Q: The target is a type II toxin-antitoxin system PemK/MazF family toxin from an unclassified Lactobacillus.

Target sequence: MTTNFNVNDIVDAYVTYFEGEGGKRRPVLVVGRDNDTVDVLKITSKYEGKSKSVKAHRYPLKDWQIEGLSKSSYVDIMAIQKLYIPEQRYMIKRGTITDDDLEGLAKFITKYA

Starting nanobody, numbered sequentially: QVQLQESGGGLVQAGGSLRLSCAASGSTGILYVMGWYRQAPGKQRELVAHSILDIGTEYADSVKGRFTISRDNAKNTVYLQMNSLKPEDTAVYYCNASPKDWEGKFVEYWGQGTQVTVSS

Predicted complex (target, then binder):
């Protein structure tokens, strides 16, 4: 199976909810690849009103506009999921994370992990 | 439970090269950070290199430009290519990994180490 999506791509994909059943389509950052699977981190626009613990693992994207996002967005470094590409009906690329945000995100993960 | 197994250490002449491997097995999940530390006799253990998912790497200043970390997600294996080796690189090299446990917290695992000896 050929792959249309690479590490550092920001894509719309179906992501299951952490709690309960179901999921929704949302932007995710591809952070790993293995054959027909990708590892993704959830991207969210929610930050205000969240606990200190939740805010501590949401990295603020600096260049979200040119990265293909419609509003200020955060990468949730704790919300990782493995996706099986053939089961995705509509994985659509929005953009690619910039080098500046990639460097910042990697350092953010290293400090937290 | 995660087990880390290093390989590829040995004796090499200064200026030479070695490639270390570290395979992770067990209930690994997604390994956010994998990497290498080293400890020479009488010294504290120091970071050599980290691989942060597939998106980033971090290197100690003393090894930048000479060492390259990479990972193979299919094999849950991280590699350290060591070029232009110097006698001061002599140490036991330890593999390190930080998966999440069942509660979503990071847990640190270490290998048993592999000896690298660089003769002048």
């Amino acid at each position: 199976m050929t792959t249309n999506f690479n590490v550092n791509d920001i894509v719309d994909a179906y992501v299951t909810y952490f709690e309960g059943e179901g999921g929704k389509r949302r932007p995710v950052l591809v952070v790993g690849r293995d054959n027909d699977t990708v590892d993704v981190l959830k991207i969210t626009s929610k930050y205000e009103g969240k606990s200190k613990s939740v805010k501590a693992h949401r990295y603020p994207l600096k260049d979200w506009q040119i990265e293909g996002l419609s509003k200020s967005s955060y990468v949730d470094i704790m919300a990782i999921q493995k996706l099986y590409i053939p089961e995705q009906r509509y994985m659509i690329k929005r953009g690619t994370i910039t080098d500046d945000d990639l460097e910042g995100l990697a350092k953010f993960i290293t400090k937290y992990a | 439970q995660v087990q880390l197994q290093e390989s590829g250490g040995g004796l090499v002449q200064a200026g030479g090269s070695l490639r270390l491997s570290c395979a992770a097995s067990g209930s690994t999940g997604i390994l956010y950070v994998m990497g290498w530390y080293r400890q020479a006799p009488g010294k504290q253990r120091e970071l050599v290199a980290h691989s942060i998912l597939d998106i980033g790497t971090e290197y100690a200043d003393s090894v930048k430009g000479r060492f390259t970390i990479s990972r193979d997600n299919a094999k849950n294996t991280v590699y350290l290519q060591m070029n232009s080796l110097k006698p001061e690189d002599t140490a036991v090299y330890y593999c390190n990994a930080s998966p999440k446990d069942w509660e979503g917290k990071f847990v640190e695992y270490w290998g048993q180490g592999t000896q690298v000896t660089v003769s002048s």

A: All structures and binding effects discussed here come from computation, not measurement.

Q: The binder's Asp54, in CDR2, rests against target Val7 and Gly32 and hydrogen-bonds to the backbones of Val31 and Arg33. What's Asp54Asn likely to do to binding?

A: Likely diminish it greatly, so the starting design remains the reference for comparison. The mutant cannot be placed reliably on the target. An amide may be a poorer partner than a carboxylate for the Arg33 backbone.

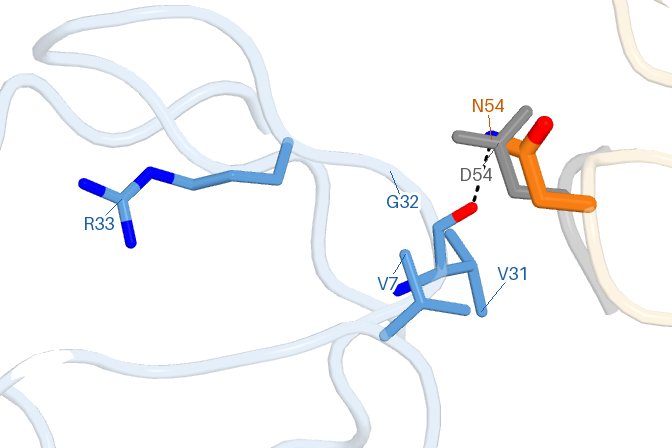
Asp54Asn, with the old side chain gray, the new one orange, and target Val7, Val31, Gly32 and Arg33 blue. Dashes in these pictures mark polar contacts in a single prediction; the text follows the consensus of the predictions, so the two can differ.

Q: Ile52, in CDR2, lies against Ala106 and Ile109 on a target helix. Predict the consequence of Ile52Val for target engagement.

A: Probably no change, so the reference stays. Valine keeps both contacts, suggesting that a smaller hydrophobic group suffices, although binder Ile30 loses touch with target Asp39.

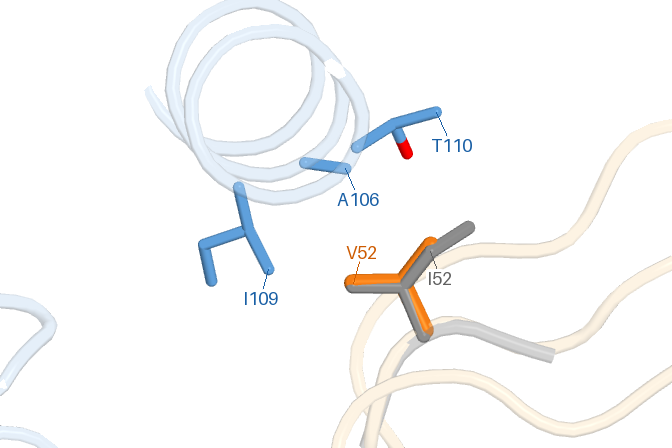
Ile52Val beside target Ala106, Ile109 and Thr110.

Q: Asp54Gly removes the side chain bonded to target Arg33. Lys100His replaces a CDR3 residue that touches target Met78 and hydrogen-bonds to its backbone. True or false: relative to the reference, this pair would favor binding.

A: False; it is predicted to disfavor binding strongly, and is dropped. No dependable binding arrangement emerges. Glycine may loosen CDR2 and histidine may not reach Met78, but their effects cannot be separated.

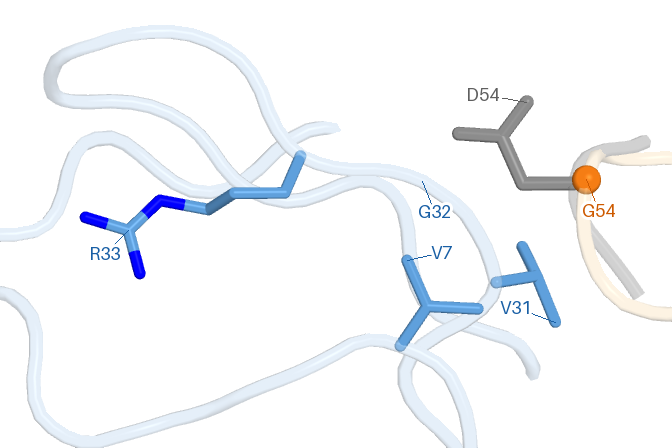
Asp54Gly with target Val7, Val31, Gly32 and Arg33.

Q: Leu53, in CDR2, contacts Val31 on a target strand. Would Leu53Ile hurt the binder's grip?

A: Yes, predicted binding weakens sharply, so leucine stays. The mutant's position on the target is uncertain. Isoleucine branches closer to the backbone, which may crowd the loop where it meets the strand.

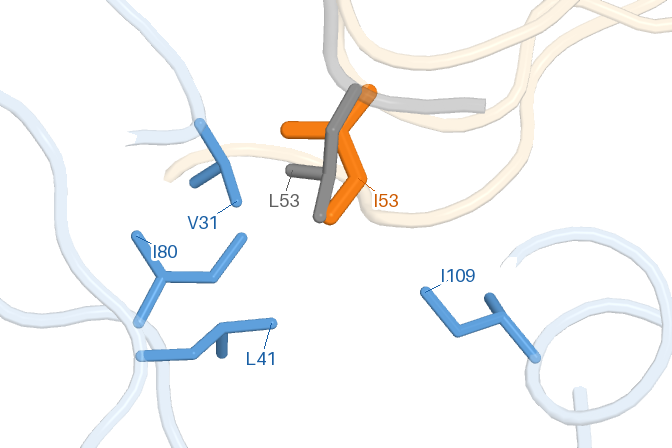
Leu53Ile among target Val31, Leu41, Ile80 and Ile109.

Q: Asp54Trp and Lys100Leu replace the binder side chains bonded to the backbones of target Arg33 and Met78. What do they do to affinity?

A: Together they lower predicted affinity greatly, and neither is kept. No convincing complex forms. Losing both polar side chains may matter, but neither substitution can be blamed alone.

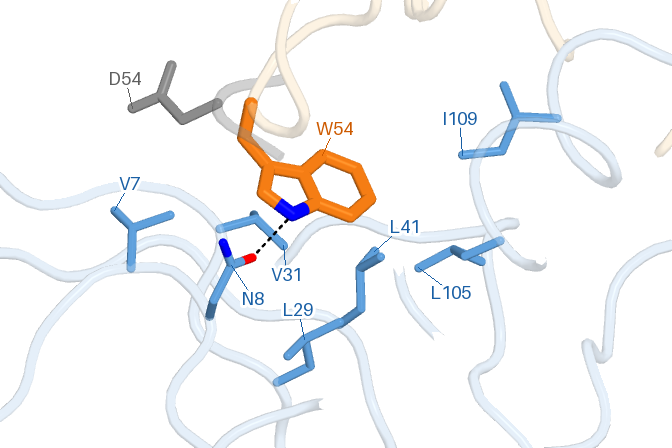
Asp54Trp near target Val7, Asn8, Val31, Leu41 and Leu105.

Q: Now Asp54Trp comes with Tyr32Phe. Tyr32, in CDR1, touches target Ile77 and Ile80 and hydrogen-bonds to the Ile77 backbone. I need a binder at least as good as the reference. Does this mutant clear that bar?

A: Yes, it is predicted to match the reference, without replacing it. The binder docks differently: Phe32 meets target Ile77 and Ile109, while Trp54 lies against Val7, Val31, Leu41 and Leu105 and hydrogen-bonds to Asn8. New hydrophobic packing may offset the lost backbone bonds.

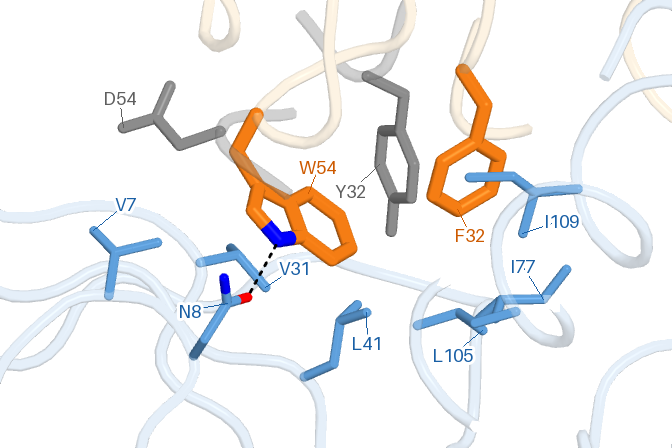
Asp54Trp and Tyr32Phe with target Val7, Asn8, Val31, Leu41, Ile77, Leu105 and Ile109.

Q: Ile55, in CDR2, nestles among target Val31, Leu102 and Leu105, while Phe106, in CDR3, meets Met78, Tyr112 and Ala113. What are Ile55Tyr and Phe106Trp together likely to do to binding?

A: Likely diminish it severely, so both are discarded. The mutant finds no reliable fit. Either larger side chain could overfill its hydrophobic site.

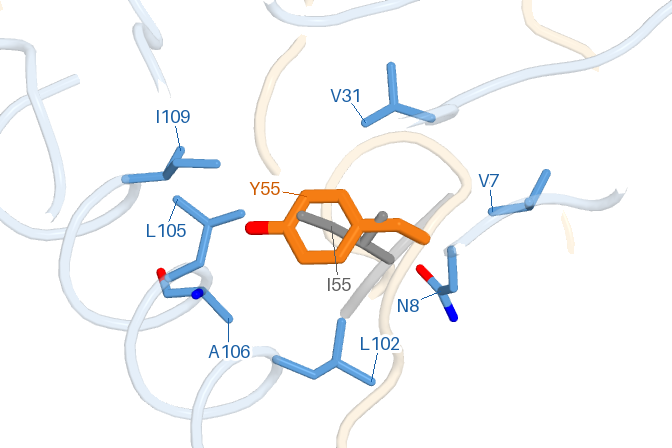
Ile55Tyr near target Val31, Leu102 and Leu105.

Q: Ile30, in CDR1, touches target Asp39, Ile80 and Lys82. Predict the consequence of Ile30Val for engagement.

A: Probably no change, and the reference stands. Valine reaches only Ile80, suggesting that the other contacts contribute little.

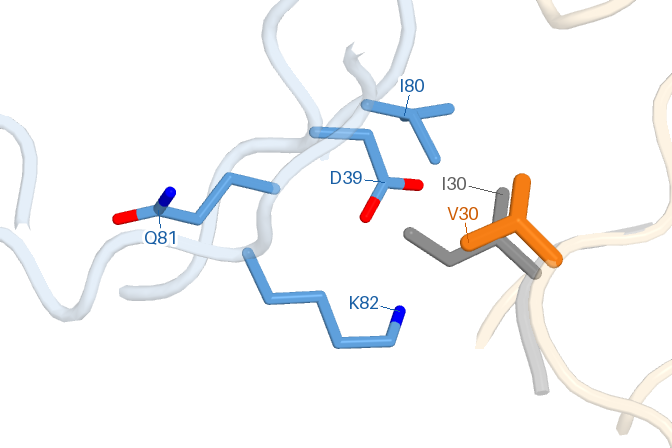
Ile30Val beside target Asp39, Ile80, Gln81 and Lys82.

Q: Ile52Thr alters the binder residue facing target Ala106 and Ile109. True or false: it would favor binding.

A: False; modelled binding is far weaker, so isoleucine stays. No trustworthy placement emerges. Threonine is shaped much like the tolerated valine, so the likely problem is its hydroxyl facing a nonpolar surface.

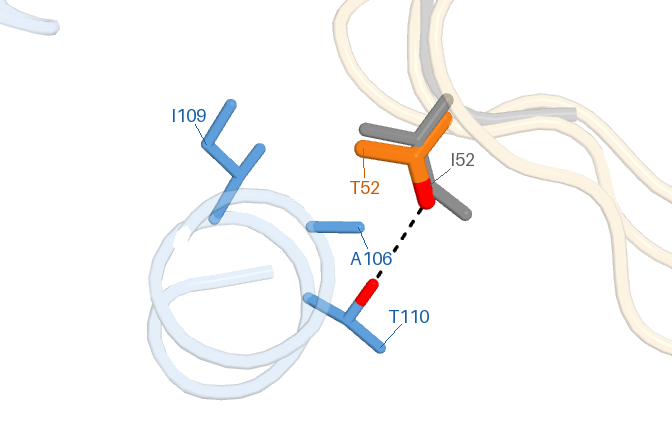
Ile52Thr beside target Ala106, Ile109 and Thr110.

Q: Gly56, in CDR2, only grazes target Ala106, and Ser98, in CDR3, has no consistent target contact. Would Gly56Tyr with Ser98Val hurt the binder's grip?

A: No, it is predicted to improve it, and this mutant becomes the reference. Tyr56 lies against target Glu103 and Ala106, and Val98 reaches Ala113. Covering more of the helix and the residue just beyond it probably helps, though either substitution could be responsible.

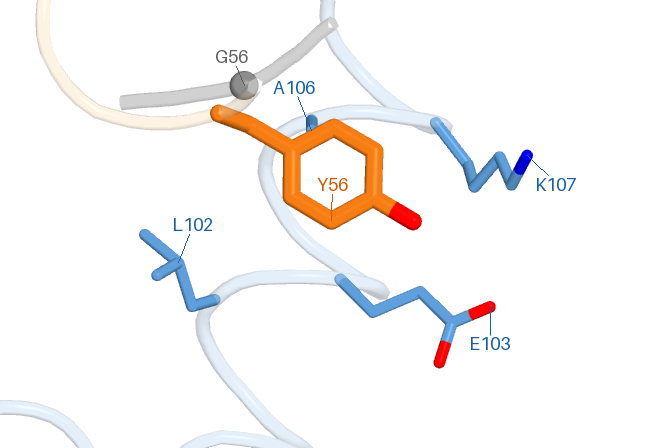
Gly56Tyr with target Leu102, Glu103, Ala106 and Lys107.

Q: Binder Tyr32 now bonds to target Ile77's backbone and touches Ile80, while binder Ile55 contacts Val7, Val31, Leu102 and Leu105. What do Tyr32Met and Ile55Arg do to affinity?

A: They lower computed affinity steeply and are not kept. The complex is too uncertain to assign contacts. Burying arginine's charge among hydrophobic residues is plausibly costly, but losing the tyrosine may also contribute.

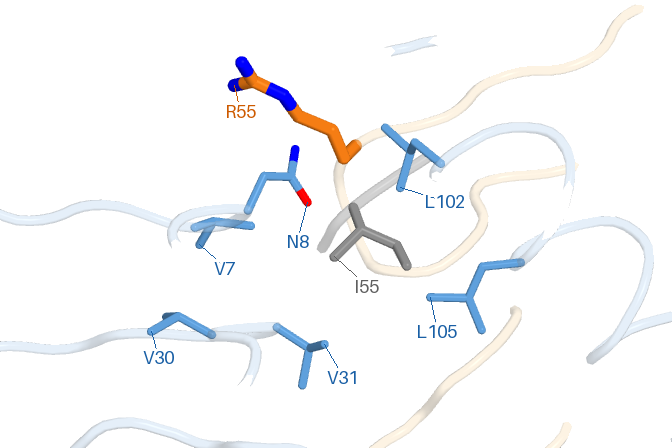
Ile55Arg among target Val7, Val31, Leu102 and Leu105.

Q: In this reference, binder Ile52 rests on target Ile109. Is Ile52Val at least as good here?

A: Yes, its predicted binding is about equal, and the reference is unchanged. Valine touches target Ala106 and Ile109, and binder Tyr32 also reaches Ile109. Again, nonpolar character seems to matter more than the extra carbon.

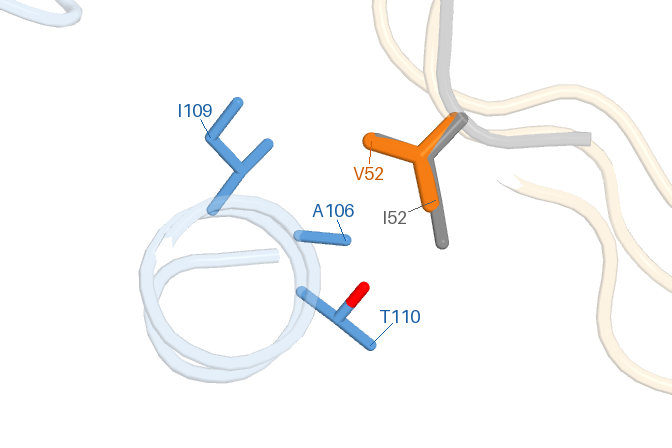
Ile52Val with target Ala106, Ile109 and Thr110.

Q: Val33, in CDR1, just brushes target Ala113. What's Val33Ile likely to do to binding?

A: Likely enhance it, making this mutant the new reference. Ile33 lightly touches target Thr110 and Ala113, while binder Val98 loses its Ala113 contact. The added carbon may fill a small gap, but such faint contacts don't really explain the gain.

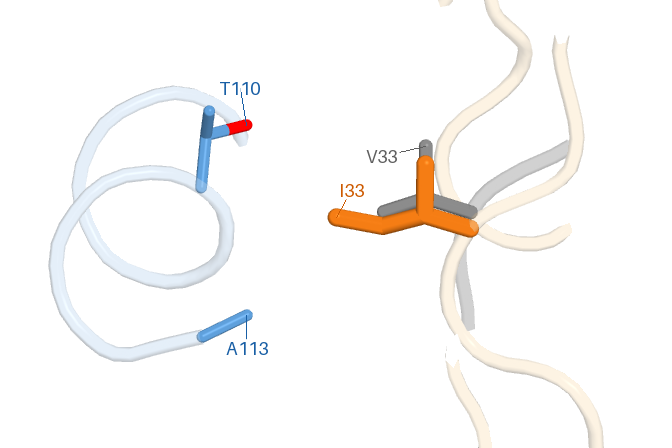
Val33Ile near target Thr110 and Ala113.

Q: Binder Ile30 now contacts target Asp39 and Ile80. Predict the consequence of Ile30Glu for engagement.

A: Probably weaker engagement, so isoleucine stays. Glutamate keeps the Ile80 contact and forms a salt bridge with target Lys82, but sits near negatively charged Asp39. Binder Tyr32 gains backbone bonds to target Met78 and Ala79 and contact with Ile109. However, binder Asp54 and Lys100 lose their bonds to Arg33 and Met78, and Phe106 leaves Met78. Repulsion and these losses seem to outweigh the gains.

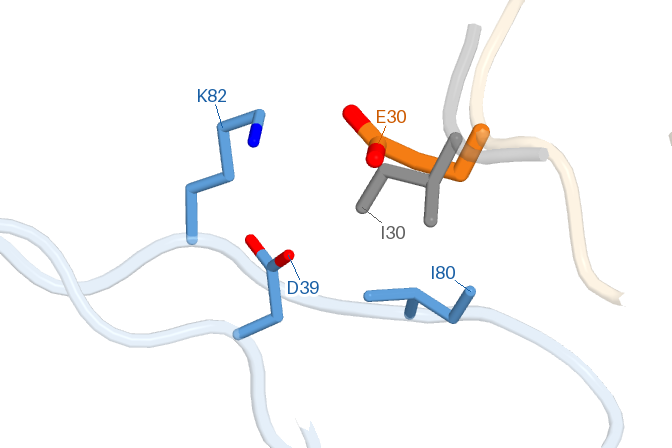
Ile30Glu beside target Asp39, Ile80 and Lys82.

Q: Glu108, in CDR3, makes no lasting contact with the target. True or false: Glu108Asp would favor binding.

A: False; binding is expected to be unaffected, and the reference stays. Aspartate keeps the charge and likewise finds no steady partner.

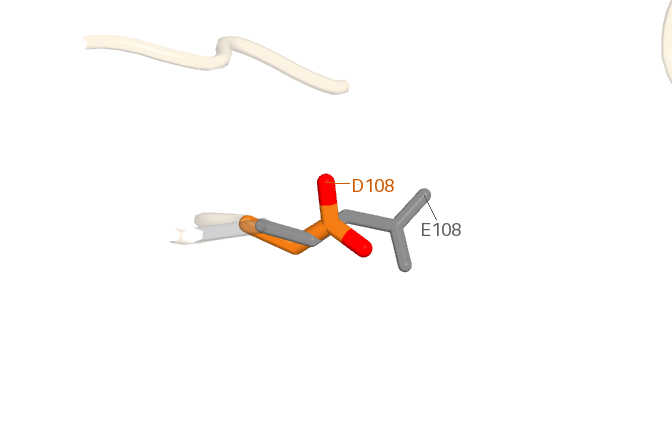
Glu108Asp, with no target residue near enough to draw.

Q: Binder Tyr56 lies along target Glu103 and Ala106. Would Tyr56Arg hurt the grip?

A: No, predicted binding holds steady, though tyrosine is retained. Arginine touches the same residues, suggesting that a long side chain can cover this surface as well as a ring can.

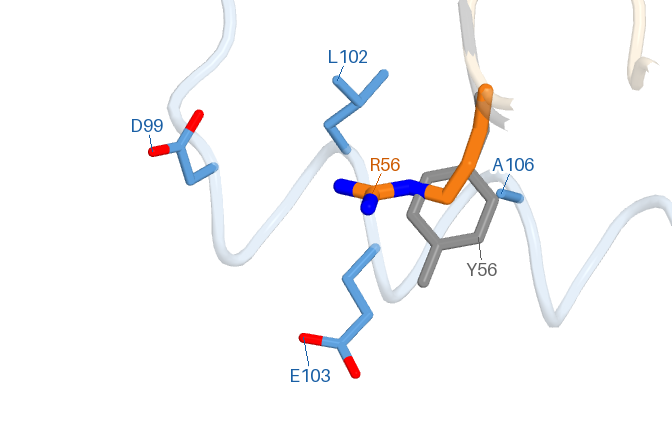
Tyr56Arg with target Asp99, Leu102, Glu103 and Ala106.

Q: Leu31, in CDR1, has no regular target contact, while binder Lys100 touches target Met78 and bonds to its backbone. What do Leu31Phe and Lys100Leu do to affinity?

A: Nothing meaningful is predicted, so neither is adopted. Phe31 remains unengaged, and Leu100 touches Met78 without the hydrogen bond. Binder Tyr32 picks up target Ile109, and Ile55 picks up Val7 and Asn8. The lysine's bond appears dispensable here, or is compensated.

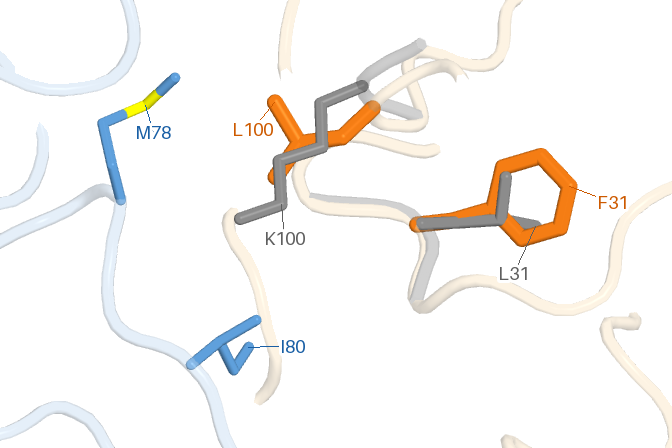
Lys100Leu and Leu31Phe with target Met78 and Ile80.

Q: Binder Ile52 meets target Ile109, and binder Phe106 meets Met78, Tyr112 and Ala113. Does Ile52Val with Phe106His at least match the reference?

A: No, its predicted binding falls short, and it is set aside. Val52 touches target Ala106 and Ile109, but His106 merely skims Ala113. Binder Tyr32, Ile33 and Ile55 gain contacts with target Ile109, Thr110 and Asn8 respectively, while Ile30 loses Asp39. Since Ile52Val alone is neutral in earlier references, the smaller, more polar histidine is the likelier cause.

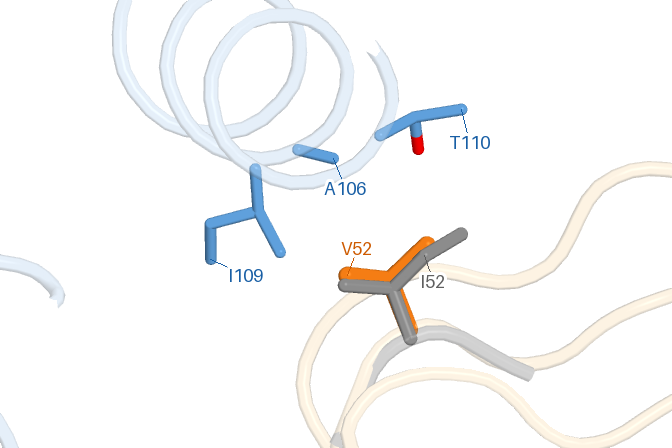
Ile52Val near target Ala106, Ile109 and Thr110.

Q: Ile30Asn alters the binder residue lying against target Asp39 and Ile80. What's it likely to do to binding?

A: Likely nothing, and the reference stands. Asparagine keeps only Ile80, while binder Ile55 gains target Val7 and Asn8. Tolerance of this neutral polar group suggests that glutamate's problem is its charge.

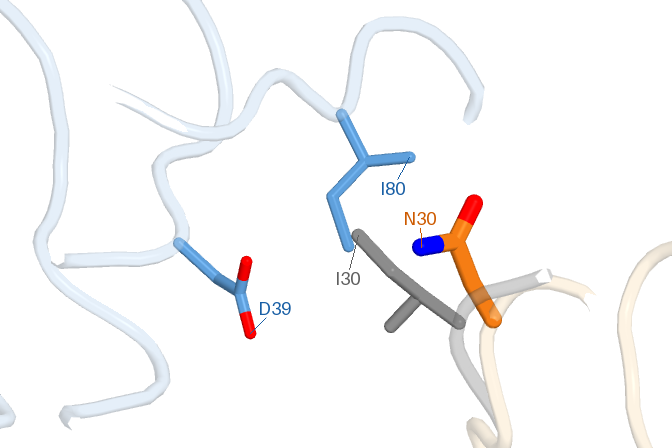
Ile30Asn beside target Asp39 and Ile80.

Q: Which design is best overall?

A: The one carrying Val33Ile, Gly56Tyr and Ser98Val. It is predicted to bind far better than the start, with moderate confidence in its modelled interface.

Its sequence: QVQLQESGGGLVQAGGSLRLSCAASGSTGILYIMGWYRQAPGKQRELVAHSILDIYTEYADSVKGRFTISRDNAKNTVYLQMNSLKPEDTAVYYCNAVPKDWEGKFVEYWGQGTQVTVSS

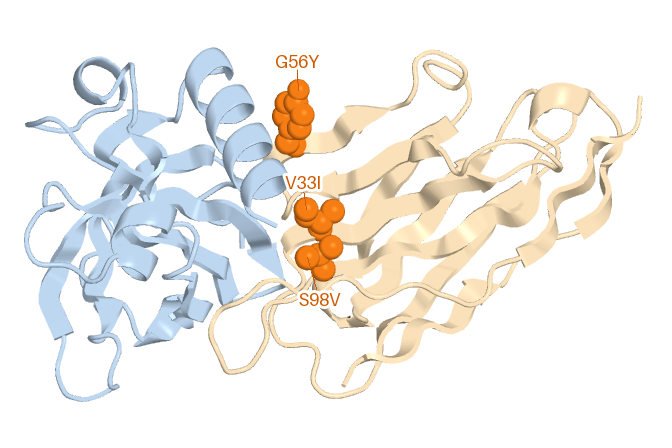
The final complex, with the target pale blue, the binder pale orange, and the side chains changed by Val33Ile, Gly56Tyr and Ser98Val as orange spheres.

Q: What does this target want from a binder?

A: The predictions favor a CDR2 that spans the target's Val31 strand and neighboring helix. That means isoleucine or valine at 52, leucine at 53, aspartate at 54 for bonding to the target backbone, and isoleucine at 55 against Val31, Leu102 and Leu105. Nearby, binder Tyr32 engages target Ile77 and Ile80, and binder Phe106 supplies a nonpolar ring for Met78, Tyr112 and Ala113.

They also favor isoleucine at binder position 33 and a large side chain at 56, tyrosine or arginine, seen only alongside Val98. Positions 31, 100 and 108 appear more forgiving, as does 30 when uncharged.

They disfavor negative charge near target Asp39, a hydroxyl at binder position 52, branching near the backbone at 53, asparagine at 54 and probably histidine at 106. Tyrosine or arginine at 55 looks risky, though each appears only with another substitution. Tryptophan at 54 holds up only alongside Tyr32Phe, in a different docking arrangement.